# Redesigning a nanobody against a clostridial cupin

The surface this nanobody covers is a patch of strands and loops on a cupin type-2 domain-containing protein from Clostridia, where hydrophobic side chains lie among polar and charged ones. All structures here are computer models, and all effects on binding are predicted from them rather than measured.

Target: MGIKILHVDRDYVRIPLVPGGDARAVVWPGMGGKNASLHYVVMKPGQENVPHVHKMSEDIIYVIQGQGVAVDLDQGTEHPFTKGSVIYVPPGIQHTVKATGTEDYIVVGTLAPADTEMYLKAGIKW

Starting nanobody: DVQLQESGGGLVQAGGSLRLSCAASGSLSSASVVGWWRQAPGKEREFVARIFGDGSIDLADSVKGRFTISIDSAENTLALQMNRLKPEDTAVYYCFAYDGRIYWGQGTQVTVSS

Structure prediction before any mutation:
Amino acid sequence: MGIKILHVDRDYVRIPLVPGGDARAVVWPGMGGKNASLHYVVMKPGQENVPHVHKMSEDIIYVIQGQGVAVDLDQGTEHPFTKGSVIYVPPGIQHTVKATGTEDYIVVGTLAPADTEMYLKAGIKW
Amino acid sequence: DVQLQESGGGLVQAGGSLRLSCAASGSLSSASVVGWWRQAPGKEREFVARIFGDGSIDLADSVKGRFTISIDSAENTLALQMNRLKPEDTAVYYCFAYDGRIYWGQGTQVTVSS
């Protein structure tokens, strides 16, 4: 497999991570992404993804636009972030992310390794 | 603005049972996460049991098979049934809720005597 050029608006499958929002898997097992996945996520102000955990994966999130709060549900702590922030979630930490402010929250998140169970639970086959 | 109030703590002999209850001013069934944490003397607060908004339940390994967590939607209370208690379960037990913000109760003491 050679170099692939993908685009977040073209080459993705939608995943139900954000109720009423837009979460796109761009690099993922279905297109051959093995050691990592990459997701493009848009949330409107006030939206929040579902509480979740990746048992074996680091979750690394770069904030392109907007602001919000990352919530560590194991420690019971809140961590505000803004544009340019990088949110690092170790494997096994239950968490959620809430968009705040007035701009759309737009991020790129990666899981290393890819979390295959997430796609199976969403009913996504490949 | 949610307020949480624990009750049901006390002294119990090892092997015994105790039921904790947490009353809330806001809807527990609509919260993203509700649960119980505990803190023993000289230790950090640790996770015990929780219920997610989709109804799924997560228990700490140390309490699996002994503790049961449930919500009574009609009474808007969160319960922790603790069976086969051990001295190691001695701690202050805190009710926790997340509904876009973090809320902690004041805590209730559980003491398990040998």

Numbering is sequential along each chain, not an antibody scheme. Substitutions are always in the binder, and target residues are labelled as such. Each variant is built on and compared with the reference, the best design so far.

## p.Ser32Asp and p.Asp58Tyr

Ser32 in CDR1 rests against target Pro51, while Asp58 in CDR2 has no steady partner. What do aspartate and tyrosine do in their places?

Prediction: The variant underperforms in silico, with no reliable binding pose. Burying charge against proline may be costly, but neither substitution is tested alone.

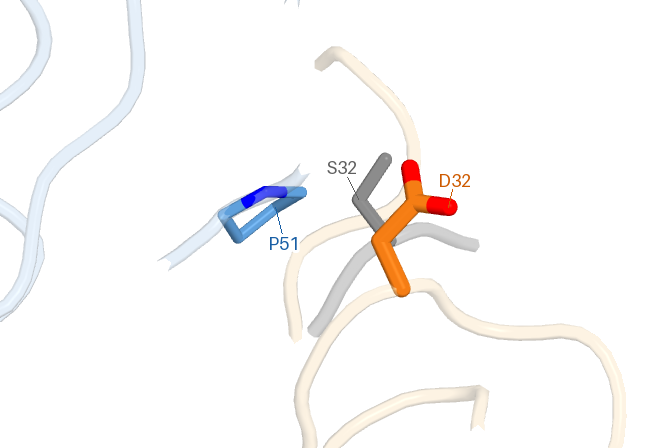
p.Ser32Asp beside target Pro51, with the old side chain gray, the new one orange and target residues blue. In every panel, a dashed line is a polar contact in that particular model; only those that persist from model to model count as bonds in the text.

## p.Arg50His and p.Asp58Tyr

Arg50 in CDR2 forms a salt bridge with target Asp74 and touches target Gln94. What if it becomes histidine while the unengaged Asp58 becomes tyrosine?

Prediction: This pair outperforms the reference in silico and is carried forward. His50 gives up the salt bridge but meets target Leu73 and hydrogen-bonds to target Gln94. Tyr58 lies against target Val53 and Gln94. Framework Trp37 and Phe47 gain contact with the target's Asp74–Gly76 stretch, although Trp37 loses a hydrogen bond and CDR3 loses some packing. The new rings may suit this partly hydrophobic surface better than charges.

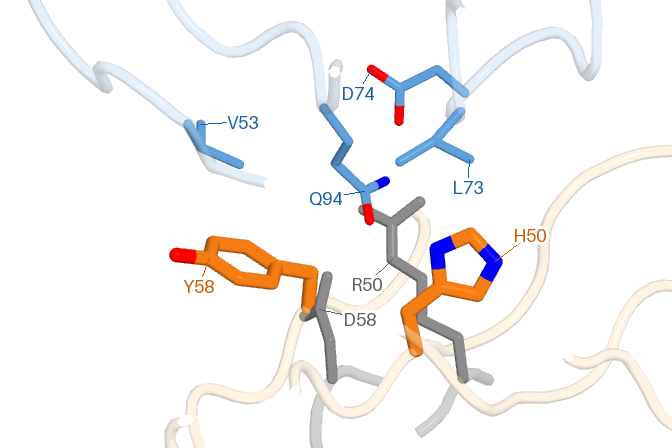
p.Arg50His and p.Asp58Tyr with target Val53, Leu73, Asp74 and Gln94.

## p.Phe52Ser and p.Ser56Val

In CDR2, Phe52 covers target Pro51, His52, Val53 and Gln94, and Ser56 grazes target Lys121. How do serine at 52 and valine at 56 fare?

Prediction: They underperform badly in silico, leaving the pose uncertain. Losing the ring's broad contact is a plausible cause, though valine may contribute.

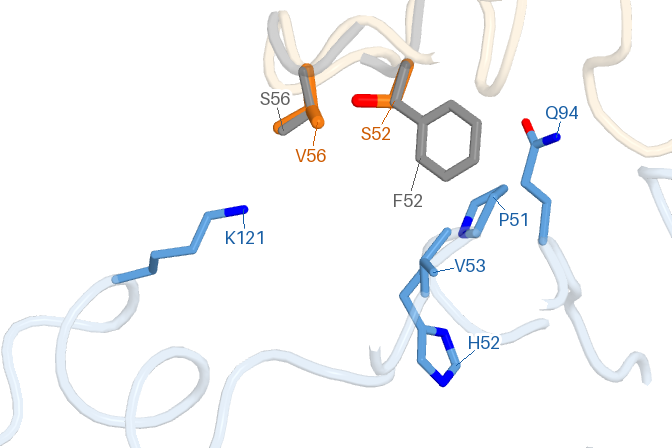
p.Phe52Ser and p.Ser56Val laid onto the earlier design's pose, with target Pro51, His52, Val53, Gln94 and Lys121.

## p.Tyr58His

Tyr58 leans on target Val53 and Gln94. What happens with histidine's smaller ring?

Prediction: This substitution alone underperforms by a wide margin in silico, and no dependable pose emerges. Tyrosine's size, and perhaps its hydroxyl, seems to matter.

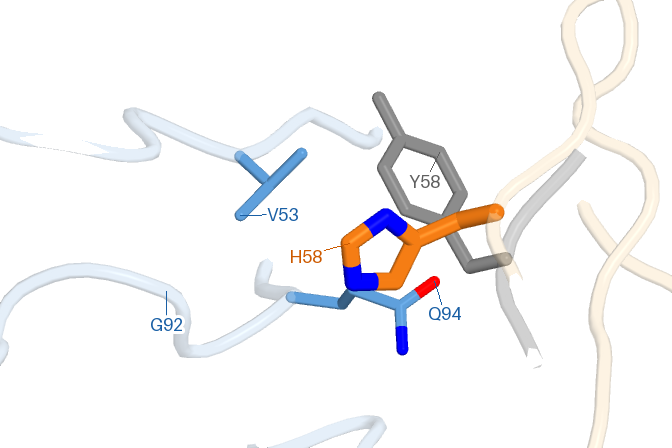
p.Tyr58His with target Val53, Gly92 and Gln94.

## p.His50Arg and p.Ile102Phe

His50 touches target Leu73 and hydrogen-bonds to target Gln94, while Ile102 in CDR3 now lacks a steady contact. What follows from arginine at 50 and phenylalanine at 102?

Prediction: The variant heavily underperforms in silico and cannot be placed confidently. Either larger side chain could crowd the interface.

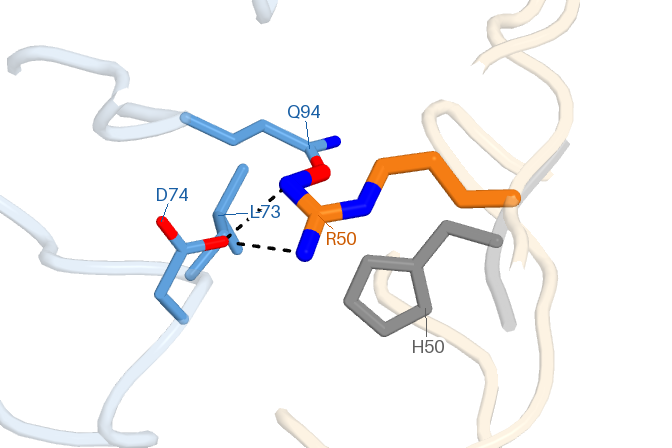
p.His50Arg with target Leu73, Asp74 and Gln94.

## p.Phe52His and p.Ser56Asp

Phe52 spans target Pro51 to Val53 and Gln94, and Ser56 just reaches target Lys121. What comes of a polar ring and an acid here?

Prediction: The variant outperforms in silico and becomes the reference. Binder His52 keeps contact with target Pro51 and Gln94 and hydrogen-bonds to the latter, which His50 now also packs against. Asp56 forms a salt bridge with target Lys121. Both substitutions supply complementary polar partners, so the credit may be shared.

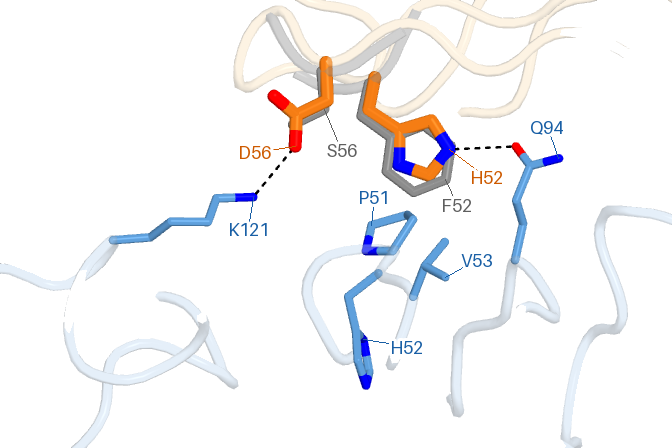
p.Phe52His and p.Ser56Asp with target Pro51, His52, Val53, Gln94 and Lys121.

## p.Ser32Ile and p.Tyr58Phe

Ser32 contacts target Pro51, and Tyr58 contacts target Val53 and Gln94. What if both give way to nonpolar side chains?

Prediction: In silico, the pair greatly underperforms, without a trustworthy pose. Either isoleucine's bulk or the missing tyrosine hydroxyl could be responsible.

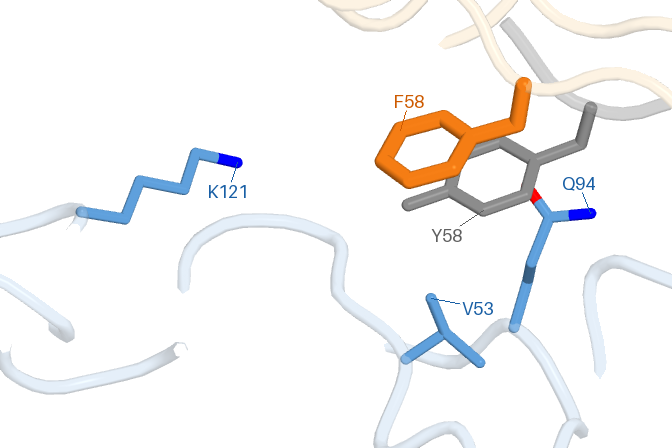
p.Tyr58Phe with target Val53, Gln94 and Lys121.

## p.His52Lys and p.Tyr58Ser

Binder His52 touches target Pro51 and hydrogen-bonds to target Gln94, while Tyr58 meets target Val53 and Gln94. How do lysine and serine compare?

Prediction: They underperform severely in silico, and the pose is unresolved. Removing both rings probably strips away packing around target Gln94.

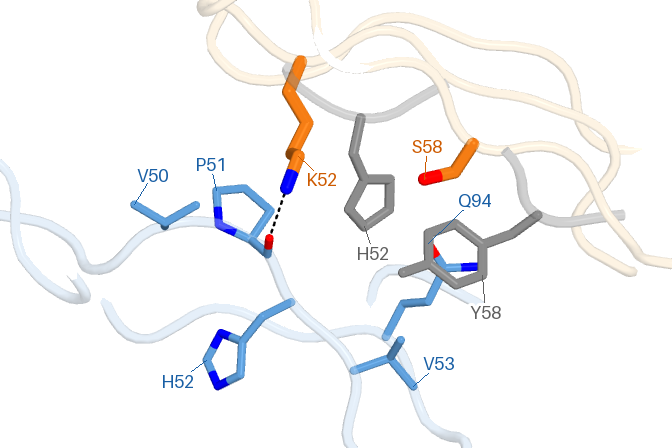
p.His52Lys and p.Tyr58Ser with target Val50, Pro51, His52, Val53 and Gln94.

## p.Ser32Leu and p.Phe96Tyr

Ser32 sits against target Pro51, and Phe96 in CDR3 only brushes target Leu73. What does enlarging both do?

Prediction: The variant underperforms sharply in silico. Leu32 and Tyr96 keep the same partners, and binder Ile102 gains contact with target Gly76, so the contacts do not explain the drop.

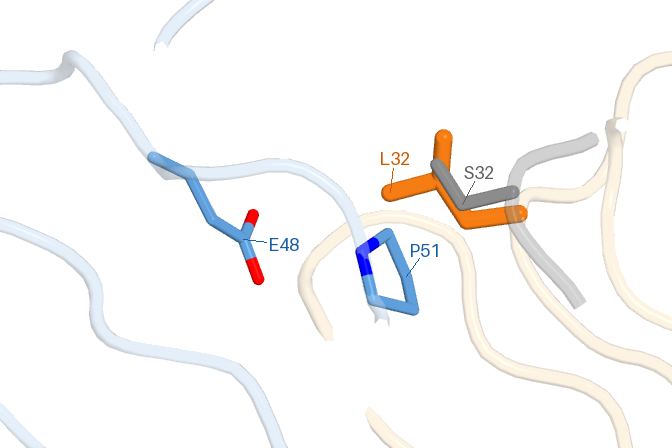
p.Ser32Leu with target Glu48 and Pro51.

## p.Ser32Asn and p.Tyr58Glu

Ser32 meets target Pro51, and Tyr58 covers target Val53 and Gln94. How does the design respond to an amide and an acid?

Prediction: It underperforms by far in silico, with no credible pose. Glutamate is probably a poor cover for the target's valine, though asparagine may also cost something.

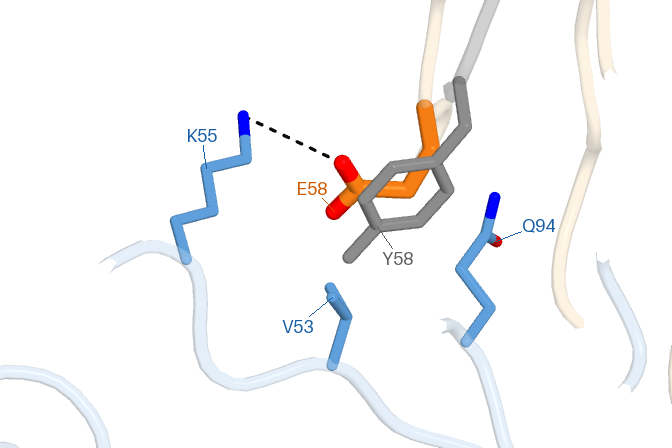
p.Tyr58Glu with target Val53, Lys55 and Gln94.

## p.Ser32Asp and p.Tyr98Phe

Ser32 adjoins target Pro51. Tyr98 in CDR3 hydrogen-bonds to target Glu48 and also touches target Pro51, Leu73 and Thr96. What if position 32 gains a charge and 98 loses its hydroxyl?

Prediction: The result strongly underperforms in silico, and its placement is uncertain. Phenylalanine cannot make that hydrogen bond, but Asp32 is also suspect, having appeared in an earlier weak variant.

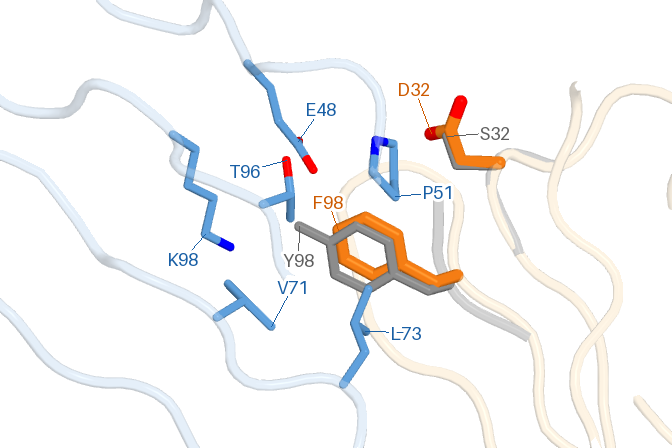
p.Tyr98Phe and p.Ser32Asp laid onto the earlier design's pose, with target Glu48, Pro51, Val71, Leu73, Thr96 and Lys98.

## p.Val33Ala and p.Tyr58Leu

Val33 in CDR1 presses on target Pro51, and Tyr58 on target Val53 and Gln94. What is the effect of smaller hydrophobic side chains?

Prediction: The pair underperforms drastically in silico and yields no convincing pose. Either substitution could leave a packing gap.

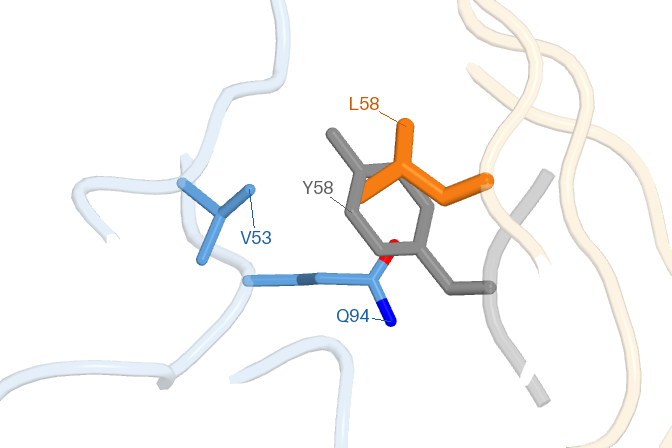
p.Tyr58Leu with target Val53 and Gln94.

## p.Ile102Met

Ile102 has no consistent target partner. What changes with unbranched methionine?

Prediction: Methionine outperforms isoleucine in silico, giving a new reference. It reaches target Gly76, while binder Trp37 gains contact with target Leu73 and binder Tyr98 with target Val71. Its flexibility may let the neighbours settle closer.

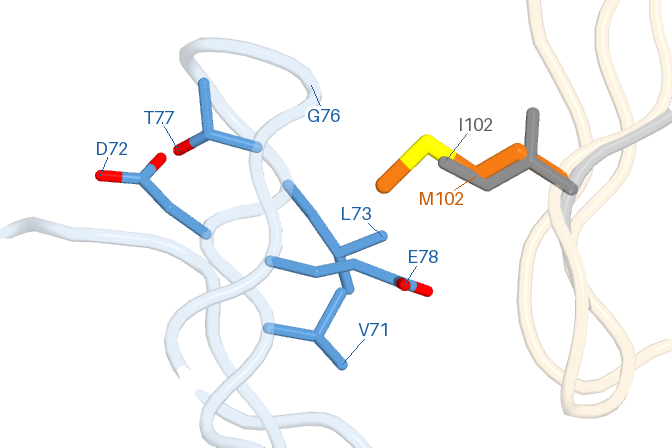
p.Ile102Met with target Val71, Asp72, Leu73, Gly76, Thr77 and Glu78.

## p.His50Arg

His50 packs against target Leu73 and Gln94, hydrogen-bonding to the latter. How does the original arginine do on its own?

Prediction: It underperforms steeply in silico, with no reliable pose. This isolates histidine's value in the current design, where a compact ring probably fits better than a long, charged chain.

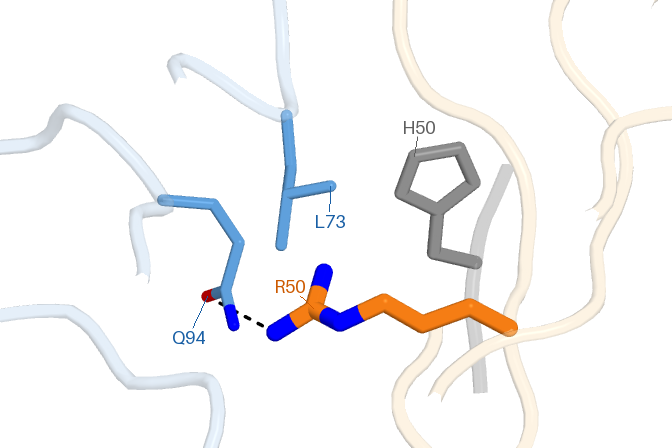
p.His50Arg with target Leu73 and Gln94.

## p.Met102Leu

Met102 lies against target Gly76. How does branched leucine compare?

Prediction: Leucine underperforms in silico, although it still touches target Gly76. Binder Trp37 trades packing on target Leu73 and Asp74 for hydrogen bonds to their backbone, and binder Glu44 hydrogen-bonds to target Gln75. The lost packing may outweigh these new bonds.

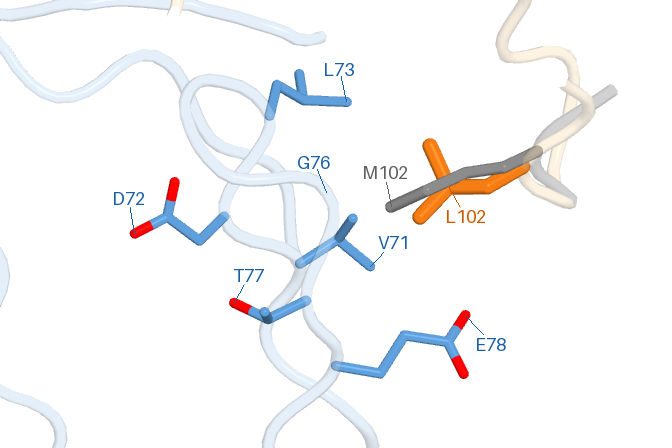
p.Met102Leu with target Val71, Asp72, Leu73, Gly76, Thr77 and Glu78.

## p.Ser32Val and p.Tyr98Ser

Ser32 touches target Pro51, while Tyr98 hydrogen-bonds to target Glu48 and covers target Val71, Leu73 and Thr96. What do valine at 32 and serine at 98 bring?

Prediction: The variant underperforms substantially in silico, its pose left in doubt. Serine is probably too short to replace tyrosine's contacts, though valine's share is unknown.

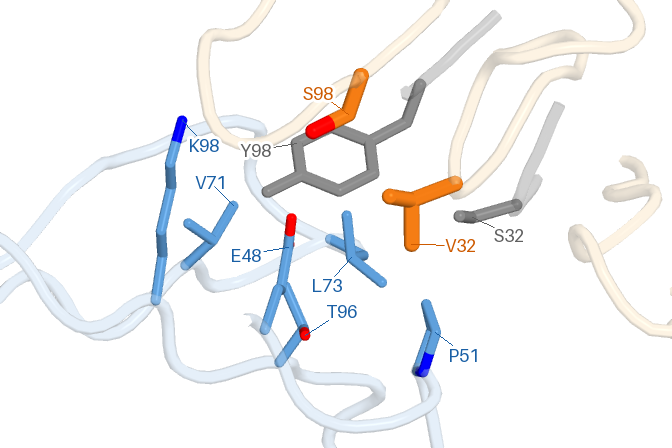
p.Tyr98Ser and p.Ser32Val with target Glu48, Pro51, Val71, Leu73, Thr96 and Lys98.

## p.Asp56Trp

Asp56 forms a salt bridge with target Lys121. What happens with a large aromatic ring instead?

Prediction: Tryptophan underperforms aspartate in silico. It packs against the target's lysine but cannot pair with its charge, which suggests the salt bridge is worth more.

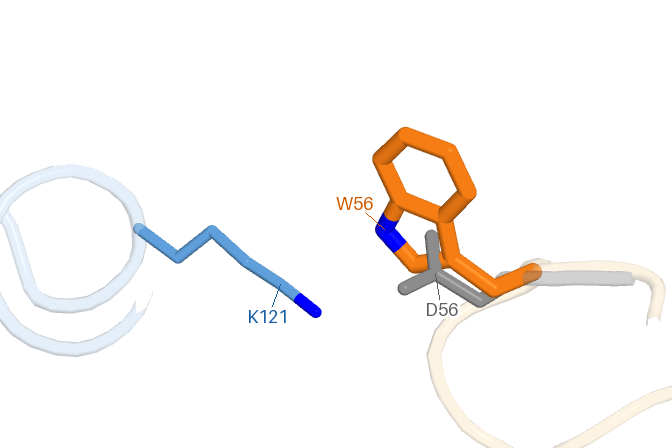
p.Asp56Trp with target Lys121.

## The final design

The best design carries p.Arg50His, p.Phe52His, p.Ser56Asp, p.Asp58Tyr and p.Ile102Met. It far outperforms the starting nanobody in silico, with a confidently modelled interface.

Final nanobody: DVQLQESGGGLVQAGGSLRLSCAASGSLSSASVVGWWRQAPGKEREFVAHIHGDGDIYLADSVKGRFTISIDSAENTLALQMNRLKPEDTAVYYCFAYDGRMYWGQGTQVTVSS

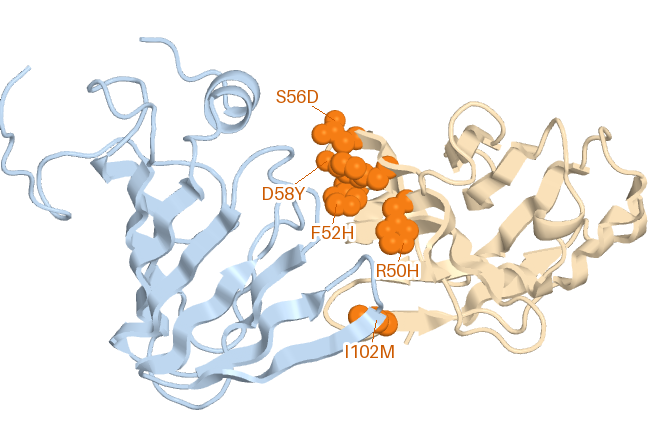
The whole final complex, with the target pale blue, the binder pale orange and side chains that differ from the start as orange spheres.

## What this target wants

The predictions favor rings around target Gln94: histidines at binder positions 50 and 52 that pack and hydrogen-bond, and tyrosine at 58 that also covers target Val53. They favor acid near the helical target Lys121, which binder Asp54 and Asp56 both engage.

In CDR3, the models favor keeping Tyr98, which joins hydrophobic packing with a hydrogen bond to target Glu48, and placing flexible methionine at 102 against target Gly76. The backbone of binder Gly100 hydrogen-bonds to target Lys98, while framework Trp37 and Phe47 help cover the target's Leu73–Gly76 stretch.

The predictions disfavor histidine at 58, leucine at 102, tryptophan at 56 and, in the improved designs, arginine at 50. They also lean toward keeping binder Ser32 and Val33 against target Pro51, although these positions, like Tyr98, are only ever changed alongside another.